Student: How does a binder grip a site where greasy side chains lie among charged and polar ones, which are costly to bury without partners? The target is a plasmid stabilization system protein from Lipacirellulaceae, and the binder is a nanobody, numbered sequentially along its chain.

Target: MTFSIELLPRAQGDFEVMFSYLWKRSPEGAESWRQAFELATKRLKTNPLSCGLAPENKHFVFELRQLLFKTRYGRTYRAVFRIDESRVSIFRLCGPGQAPLSLDEIPYR

Starting binder: EVQLVESGGGLVQPGGSLRLSCAASGFNVLFAVVAWFRQAPGKEREGVSGIRALFGDTYYADSVKGRFTISSDNAKNTVYLQMNSLRPEDTAVYYCARPKETGDPPLGPSDVAYWGKGTLVTVSS

Predicted complex (target, then binder):
């Protein structure tokens, strides 16, 4: 079974901010990070249920999960997502050490 | 304003190769689906290939698999179609396209929001 993946507008914004920050420090590092994201999302296409529950999950009536990704020497980032039938919707991306998101930071759609 | 500008078309012998380019402006290729369509004389536009760069997804029509390769250069905001082992039936106007939605690649022309003006590819001896 193959899942379709959607990067919601808030998550797109998160990605752009993180990518731009990394690019200003190292274009090669930013591209490596983008590739790590791409590679990690392959798991969402085939087995999104293998991803653990997000810490935010206790505040929602629907199930939130997280996908962890990093470069070889980088810190860990996470993508917060929901599964709905055969669709995976990524709501937000979080940087290293970022506290769990509050209710108003996760789109309810 | 969204624009898609194709280049690289021309006349080539059977078995030859061409690389088409689609320079995009008004949107970021990384977060979009970009596709190539083609239209031979007297036929409807048909999908050839598509790319969803953010996730590394590519699509190819059965008639071009193994011969054509789609790719993107995100820094140049440009999508390429490398066409190898060209055949006379590949003769067509090739169009770069962006669909209405950012999900799956478009299945047909009605899913397209923006078209380029096209570039002619002629495969003939």
């Amino acid at each position: 079974m193959t899942f379709s993946i959607e990067l919601l507008p808030r998550a797109q914004g998160d990605f752009e901010v993180m990518f731009s920050y990394l690019w200003k420090r190292s274009p090669e590092g930013a591209e490596s990070w983008r590739q790590a994201f791409e590679l990690a999302t392959k798991r969402l296409k085939t087995n999104p249920l293998s991803c653990g529950l997000a810490p935010e999950n206790k505040h929602f009536v629907f199930e939130l999960r997280q996908l962890l990704f990093k470069t070889r020497y980088g810190r860990t980032y996470r993508a917060v997502f929901r599964i709905d039938e055969s669709r995976v919707s990524i709501f937000r991306l979080c940087g290293p050490g970022q506290a769990p998101l509050s209710l108003d930071e996760i789109p309810y759609r | 304003e969204v624009q898609l500008v194709e280049s690289g078309g021309g006349l080539v012998q059977p078995g030859g190769s061409l690389r088409l380019s689609c320079a995009a402006s008004g949107f970021n290729v990384l977060f979009a689906v970009v596709a190539w369509f083609r239209q031979a004389p007297g036929k409807e536009r048909e999908g050839v290939s598509g790319i969803r760069a953010l996730f590394g997804d590519t699509y190819y029509a059965d008639s071009v698999k193994g011969r054509f390769t789609i790719s993107s250069d995100n820094a140049k905001n440009t999508v390429y179609l490398q066409m190898n082992s060209l055949r006379p039936e590949d003769t067509a106007v090739y169009y770069c396209a962006r669909p209405k939605e950012t999900g799956d690649p478009p299945l047909g022309p009605s899913d397209v929001a923006y078209w380029g003006k096209g570039t002619l590819v002629t495969v003939s001896s």

Tutor: Each trial tests edits against the current lead, the best design so far. All structures and binding effects here are computed, not measured. Edited residues are the binder's, and the partners they touch are the target's.

Student: In CDR2, F55 touches target I5, F37 and T41, and its backbone bonds to K45. Does F55H weaken or strengthen the grip?

Tutor: It strengthens the predicted grip and is kept. The pose shifts, and H55 hydrogen-bonds to T41 and the backbones of E38 and K42. A polar ring probably suits this helix because it both packs and bonds.

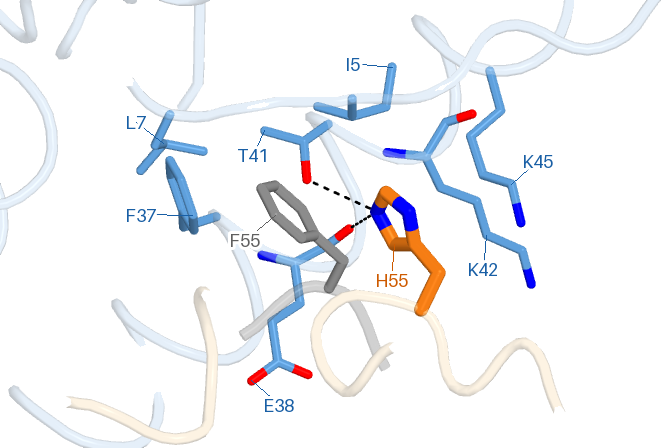
F55H, with the old side chain gray, the new orange, and target residues including E38, T41 and K42 blue. Only one of the repeated predictions is pictured each time, with dashes for its possible hydrogen bonds; the text follows the consensus of the predictions, so the two can differ.

Student: In CDR1, F27 has no steady partner, N28 bonds to E16, and F31 touches L7, Q12 and F15. Is binding better with F27M+N28T+F31I?

Tutor: Yes, it is predicted to be better, and all three stay. M27 grazes E16, T28 adds a backbone bond to E16 and meets F15, and I31 adds E16 to the old contacts. Firmer anchoring on E16 may help, though no edit is isolated.

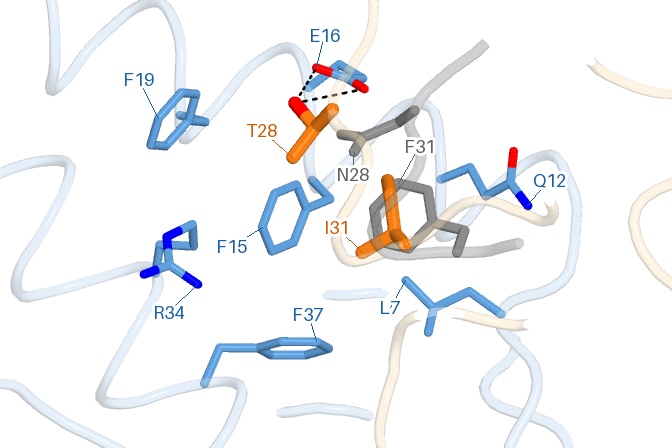
F31I and N28T near target L7, F15 and E16.

Student: T28 holds F15 and E16, I31 covers the L7 patch, and CDR3's T102 touches Q12. Does T28I+I31V+T102I make a weaker binder?

Tutor: Yes, weaker in the model. V31 and I102 keep some packing and I28 reaches F19, but the bonds from position 28 to E16 vanish, a plausible cost.

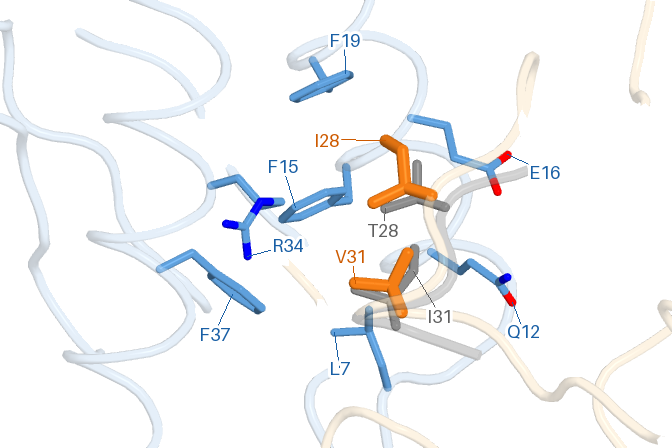
I31V and T28I near target F15, E16 and F19.

Student: I31 lies against F15, R52 near the like-charged R87, and H55 on T41. Is I31P+R52K+H55R tighter or looser than the current lead?

Tutor: Far looser by prediction, with no reliable pose to inspect. Proline might distort CDR1, and arginine might be repelled by target K42 and K45.

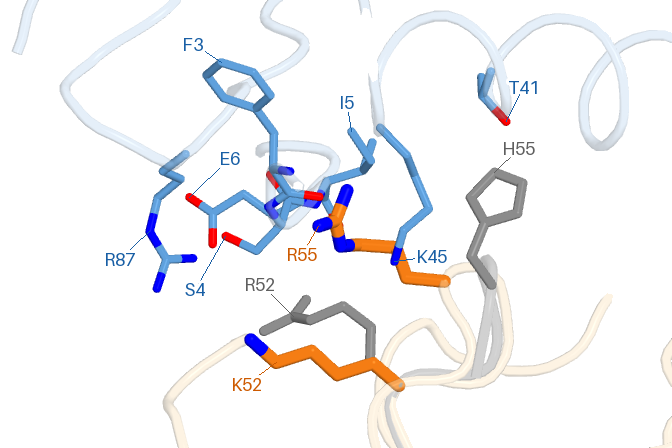
H55R and R52K laid onto the earlier pose, near target T41, K45 and R87.

Student: I31T+R52P+L54V+D104E again changes I31 by F15 and R52 by R87, plus L54, which touches I5, F37 and E38, and D104, which pairs with R87. Is it a poorer binder?

Tutor: Yes, it is predicted to be much poorer. Its placement is uncertain, so lost hydrophobic packing or a bent CDR2 remain guesses.

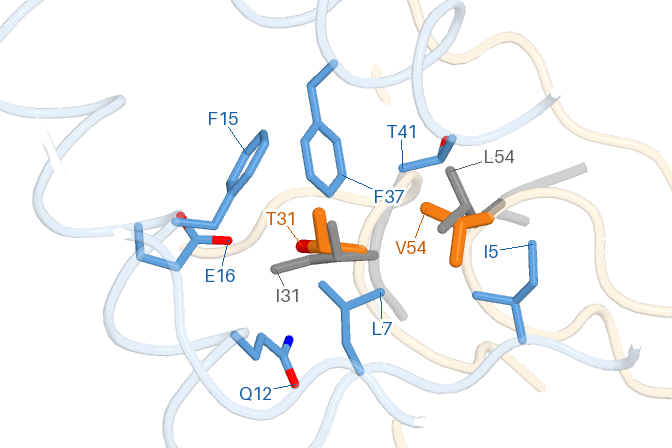
I31T and L54V near target I5, L7, F15 and F37.

Student: T28 bonds to E16 through both backbone and side chain. Could T28W give a tighter hold?

Tutor: No, the modelled hold is looser. W28 covers F15, E16 and F19 but forms neither bond, suggesting that bulk cannot replace them.

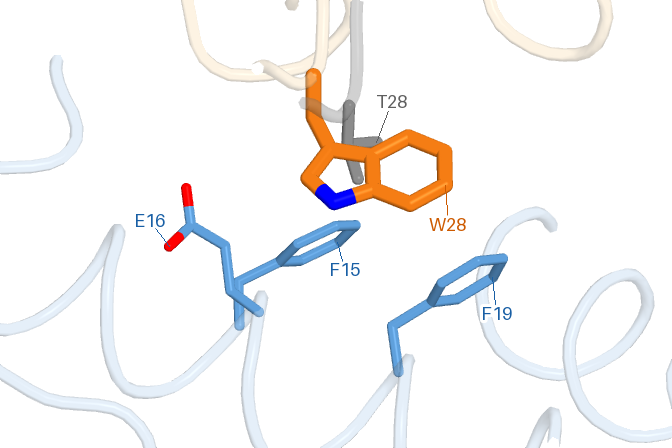
T28W beside target F15, E16 and F19.

Student: T28 bonds to E16, L54 rests on I5 and F37, and D104 pairs with R87. What does T28S+L54R+D104S do to the grip?

Tutor: It greatly weakens the predicted grip, leaving no dependable pose. Putting a charge on a greasy patch and removing a salt bridge could both hurt.

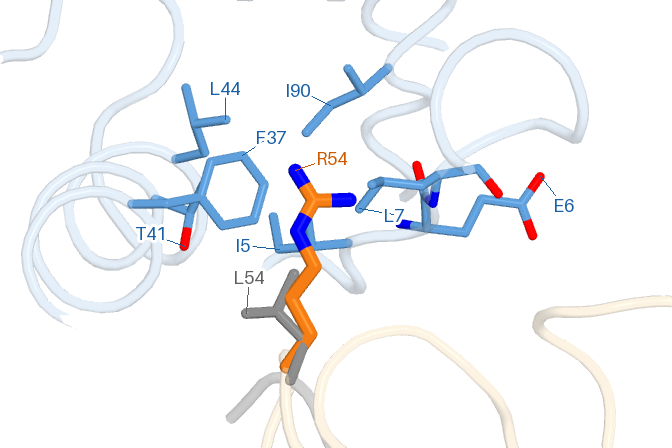
L54R laid onto the earlier pose, near target I5, L7 and F37.

Student: R52 neighbours R87, H55 bonds to T41, T102 touches Q12, and G103 grazes E6. Does R52H+H55F+T102N+G103L bind better?

Tutor: No, far worse in the prediction. Without a trustworthy pose, contacts cannot say which edit is responsible.

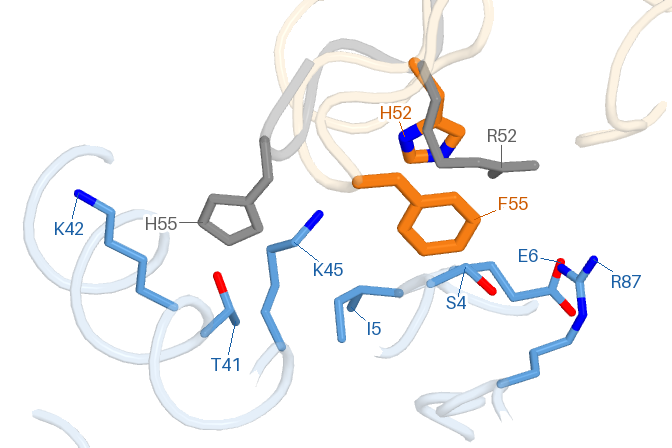
H55F and R52H laid onto the earlier pose, near target E6, T41 and R87.

Student: H55 lies along E38, T41, K42 and K45. Does H55F alone weaken binding?

Tutor: Yes, predicted binding is weaker. F55 moves onto I5 and E6, losing the bonds to T41 and K42, and binder D57 loses its salt bridge to target K45. That supports a role for histidine's polar ring.

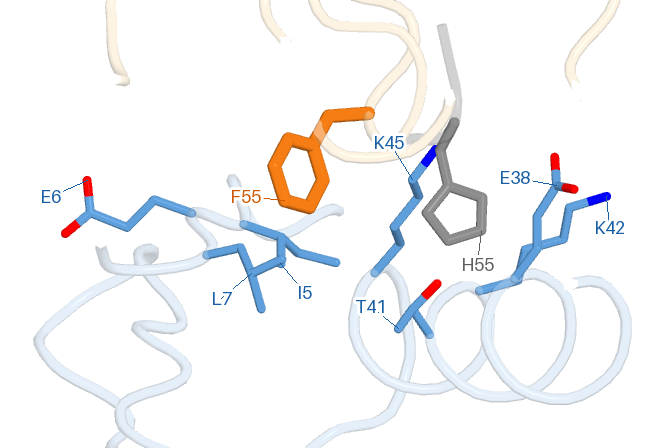
H55F near target I5, E6, T41 and K45.

Student: T28 still touches F15 and bonds to E16. Is T28H tighter or looser?

Tutor: Tighter, as modelled, and it becomes the current lead. H28 keeps the E16 bonds and reaches F19. It seems to offer the packing of isoleucine or tryptophan without sacrificing hydrogen bonding.

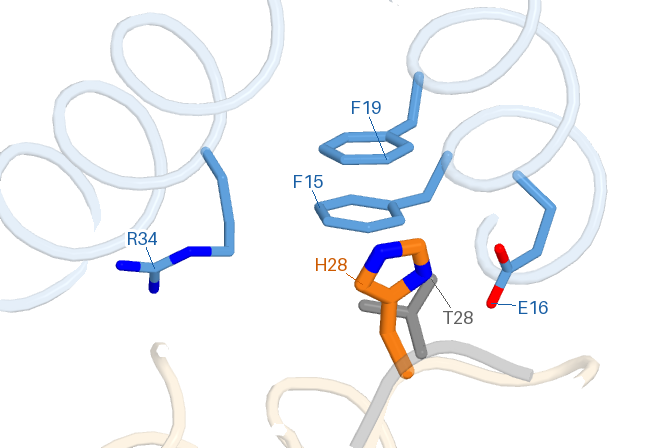
T28H beside target F15, E16 and F19.

Student: L30 touches F15, R34, F37 and E38, while binder A32, E101 and G103 have no steady partners. Is L30S+A32Y+E101S+G103S a poorer binder?

Tutor: No, it is predicted to be better, and all four carry forward. S30 touches only R34, and Y32 bonds to E16. S101, S103 and the unchanged T102 bond to target E6, with T102 also reaching the L7 backbone. Removing a negative charge and adding hydroxyls may let CDR3 settle on this strand, but the credit belongs to the set.

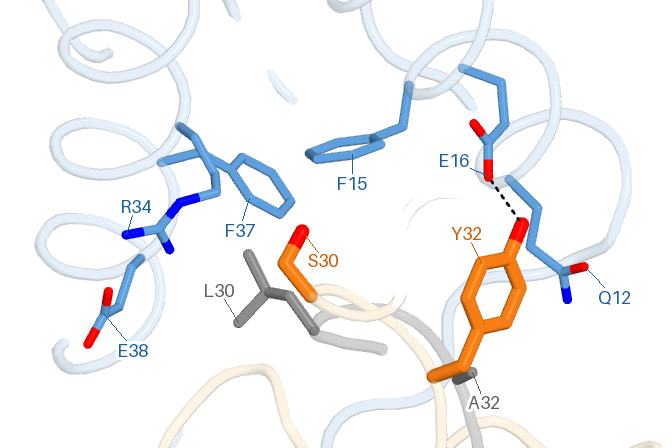
L30S and A32Y near target Q12, E16 and R34.

Student: I31 now touches L7, Q12, F15 and F37, Y32 bonds to E16, and S103 to E6. Could I31Y+Y32R+S103E tighten the hold?

Tutor: No, the expected hold is far looser, and the pose is unresolved. Tyrosine may crowd the patch, and glutamate may repel E6.

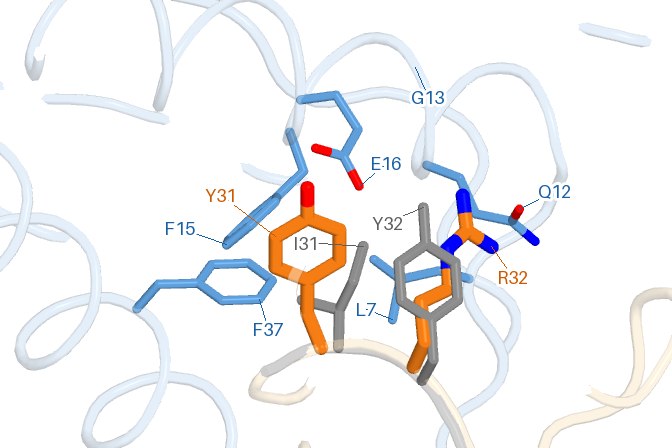
I31Y and Y32R laid onto the earlier pose, near target L7, F15 and E16.

Student: H28 holds E16 and F19, S30 touches R34, and H55 bonds to E38 and T41. Does H28T+S30L+H55F weaken or strengthen the grip?

Tutor: It sharply weakens the computed grip. L30 reaches F19 and F55 meets I5 and F37, but histidine's helix bonds go, along with some bonding to E16 and E6. The greasy contacts apparently cannot compensate.

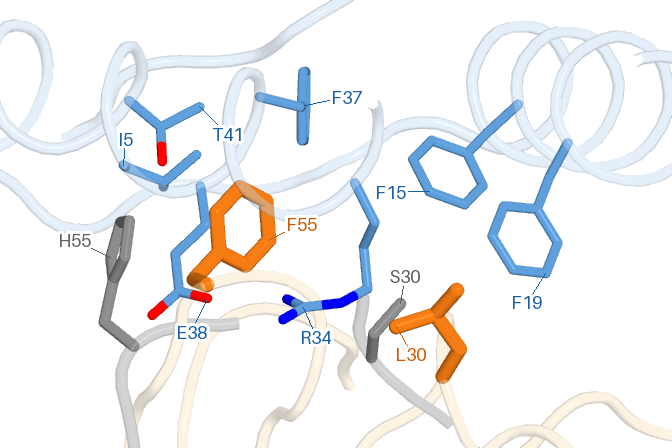
H55F and S30L near target I5, F19, R34 and T41.

Student: M27 grazes E16, S30 touches R34, H55 bonds to T41, and S101 to E6. Does M27F+S30L+H55F+S101D improve binding?

Tutor: No, predicted binding is much worse. The pose shifts, L30 meets F15, and F55 meets I5, while F27 and D101 find no steady partner. Repulsion between aspartate and E6 may contribute.

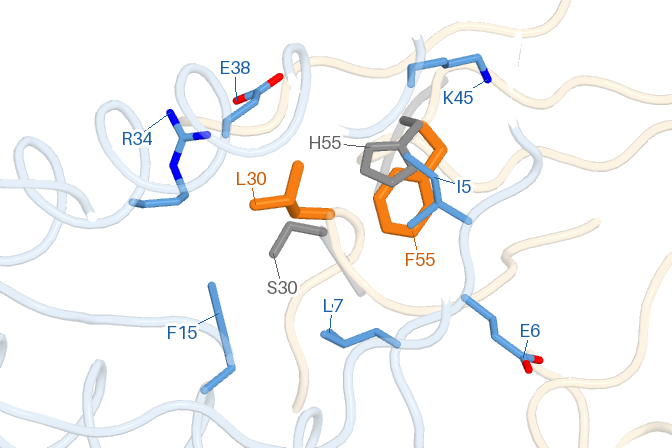
H55F and S30L near target I5, F15 and R34, with the old binder laid onto the new pose.

Student: S30 touches only R34. Does S30E make a weaker binder?

Tutor: Yes, weaker by prediction. E30 forms a salt bridge with R34 but also approaches the negative E38, and CDR3 loses some bonds to E6. Those costs probably outweigh the new pairing.

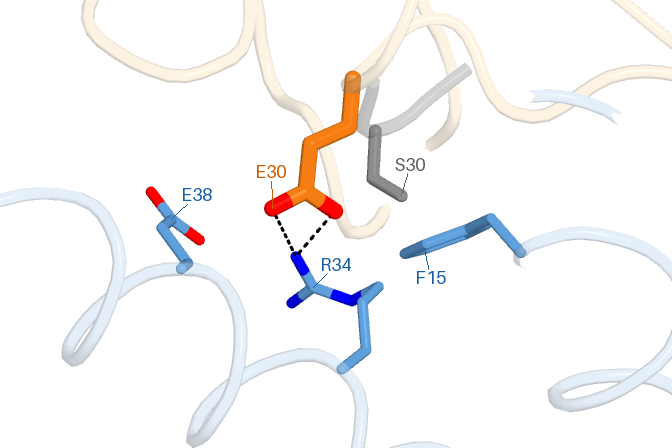
S30E near target F15, R34 and E38.

Student: M27 grazes E16, H28 bonds to it, I31 covers the L7 patch, and H55 holds T41. Is M27F+H28T+I31F+H55F tighter or looser?

Tutor: Far looser in the model, with no credible pose. Losing both histidines is a likely contributor, though four edits blur the cause.

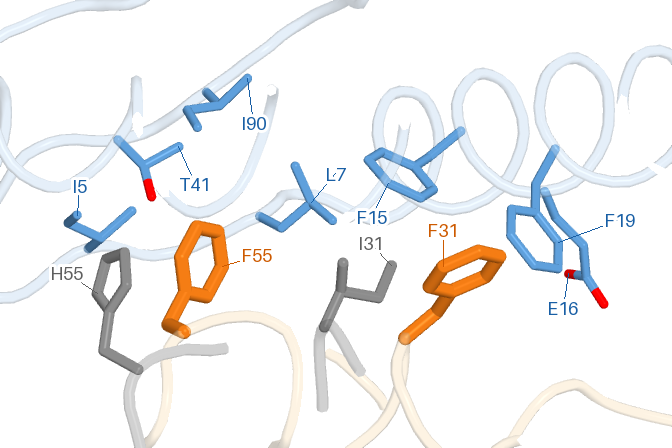
H55F and I31F near target I5, L7, F15 and T41.

Student: H28 bonds to E16 and rests on F19. Is H28T alone poorer than the current lead?

Tutor: Yes, it is predicted to be far poorer. T28 keeps the E16 bonds but trades F19 for F15, and binder S101 and T102 lose their E6 bonds. Histidine may help position the whole binder, since the local changes hardly explain so large a drop.

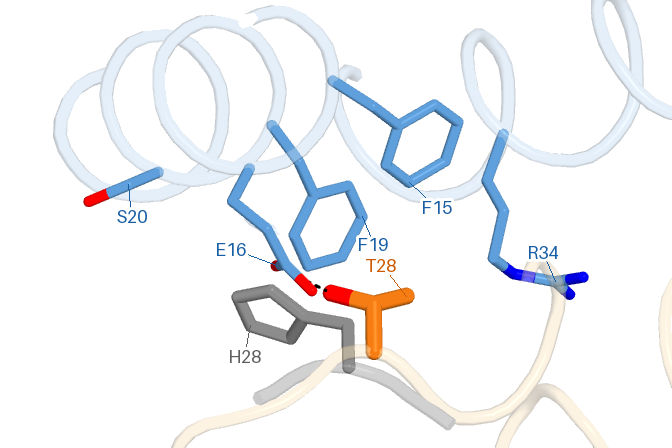
H28T beside target F15, E16 and F19.

Student: M27 and H28 sit by E16, S30 by R34, and S101 bonds to E6. Could M27F+H28N+S30L+S101T give a tighter hold?

Tutor: No, the predicted hold is much looser. N28 and L30 touch F15, F27 has no steady partner, and T101 only brushes E6. Binder positions 28 and 32 stop bonding to E16, so weaker anchoring on both glutamates is a likely cause.

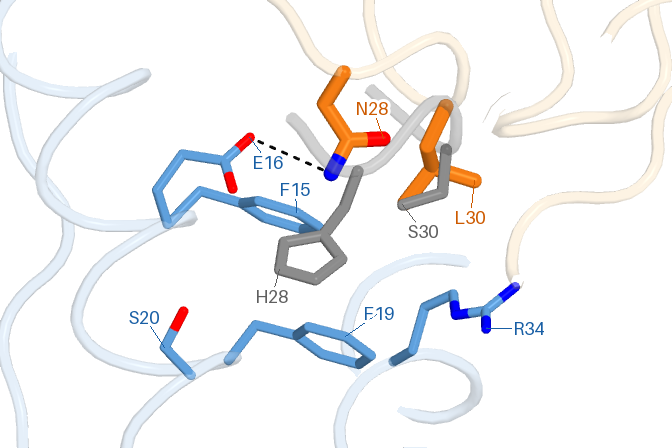
H28N and S30L near target F15, E16 and R34.

Student: Which design is best overall?

Tutor: The one carrying F27M+N28H+L30S+F31I+A32Y+F55H+E101S+G103S. It is predicted to bind far better than the start, with a confidently modelled interface.

Final binder: EVQLVESGGGLVQPGGSLRLSCAASGMHVSIYVVAWFRQAPGKEREGVSGIRALHGDTYYADSVKGRFTISSDNAKNTVYLQMNSLRPEDTAVYYCARPKSTSDPPLGPSDVAYWGKGTLVTVSS

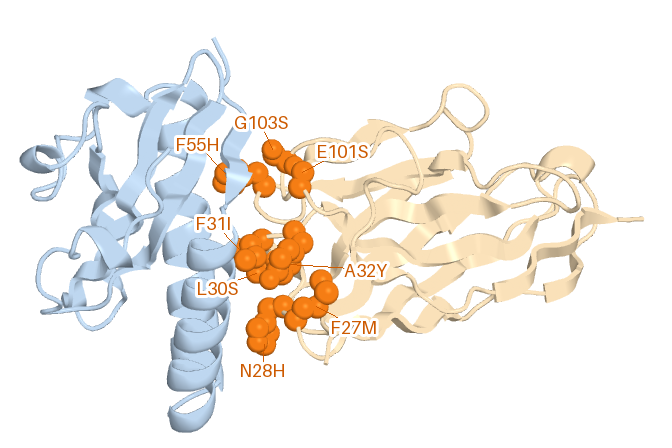
The final complex, with the target pale blue, the binder pale orange, and side chains that differ from the start as orange spheres.

Student: What does this target want from a binder?

Tutor: The predictions favor a compact hydrophobic centre surrounded by hydrogen bonds. Aliphatic I31 and L54 cover the patch formed by target L7, F15 and F37. The binder's histidines have the clearest support from single edits: H28 bonds to target E16 while reaching F19, and H55 bonds to the helix around target T41.

The predictions also favor binder Y32 facing target E16, and small hydroxyl side chains at binder positions 101 to 103 facing target E6, though that evidence comes from grouped edits. Binder D57 and D104 supply salt bridges to target K45 and R87, and a small, neutral serine suits binder position 30.

They disfavor trading hydrogen bonds for greasy bulk at binder positions 28 and 55, and placing an acid at 30, where a salt bridge brings a like charge close too. More tentatively, they argue against acids facing target E6, charge in the hydrophobic centre, and prolines in the contacting loops.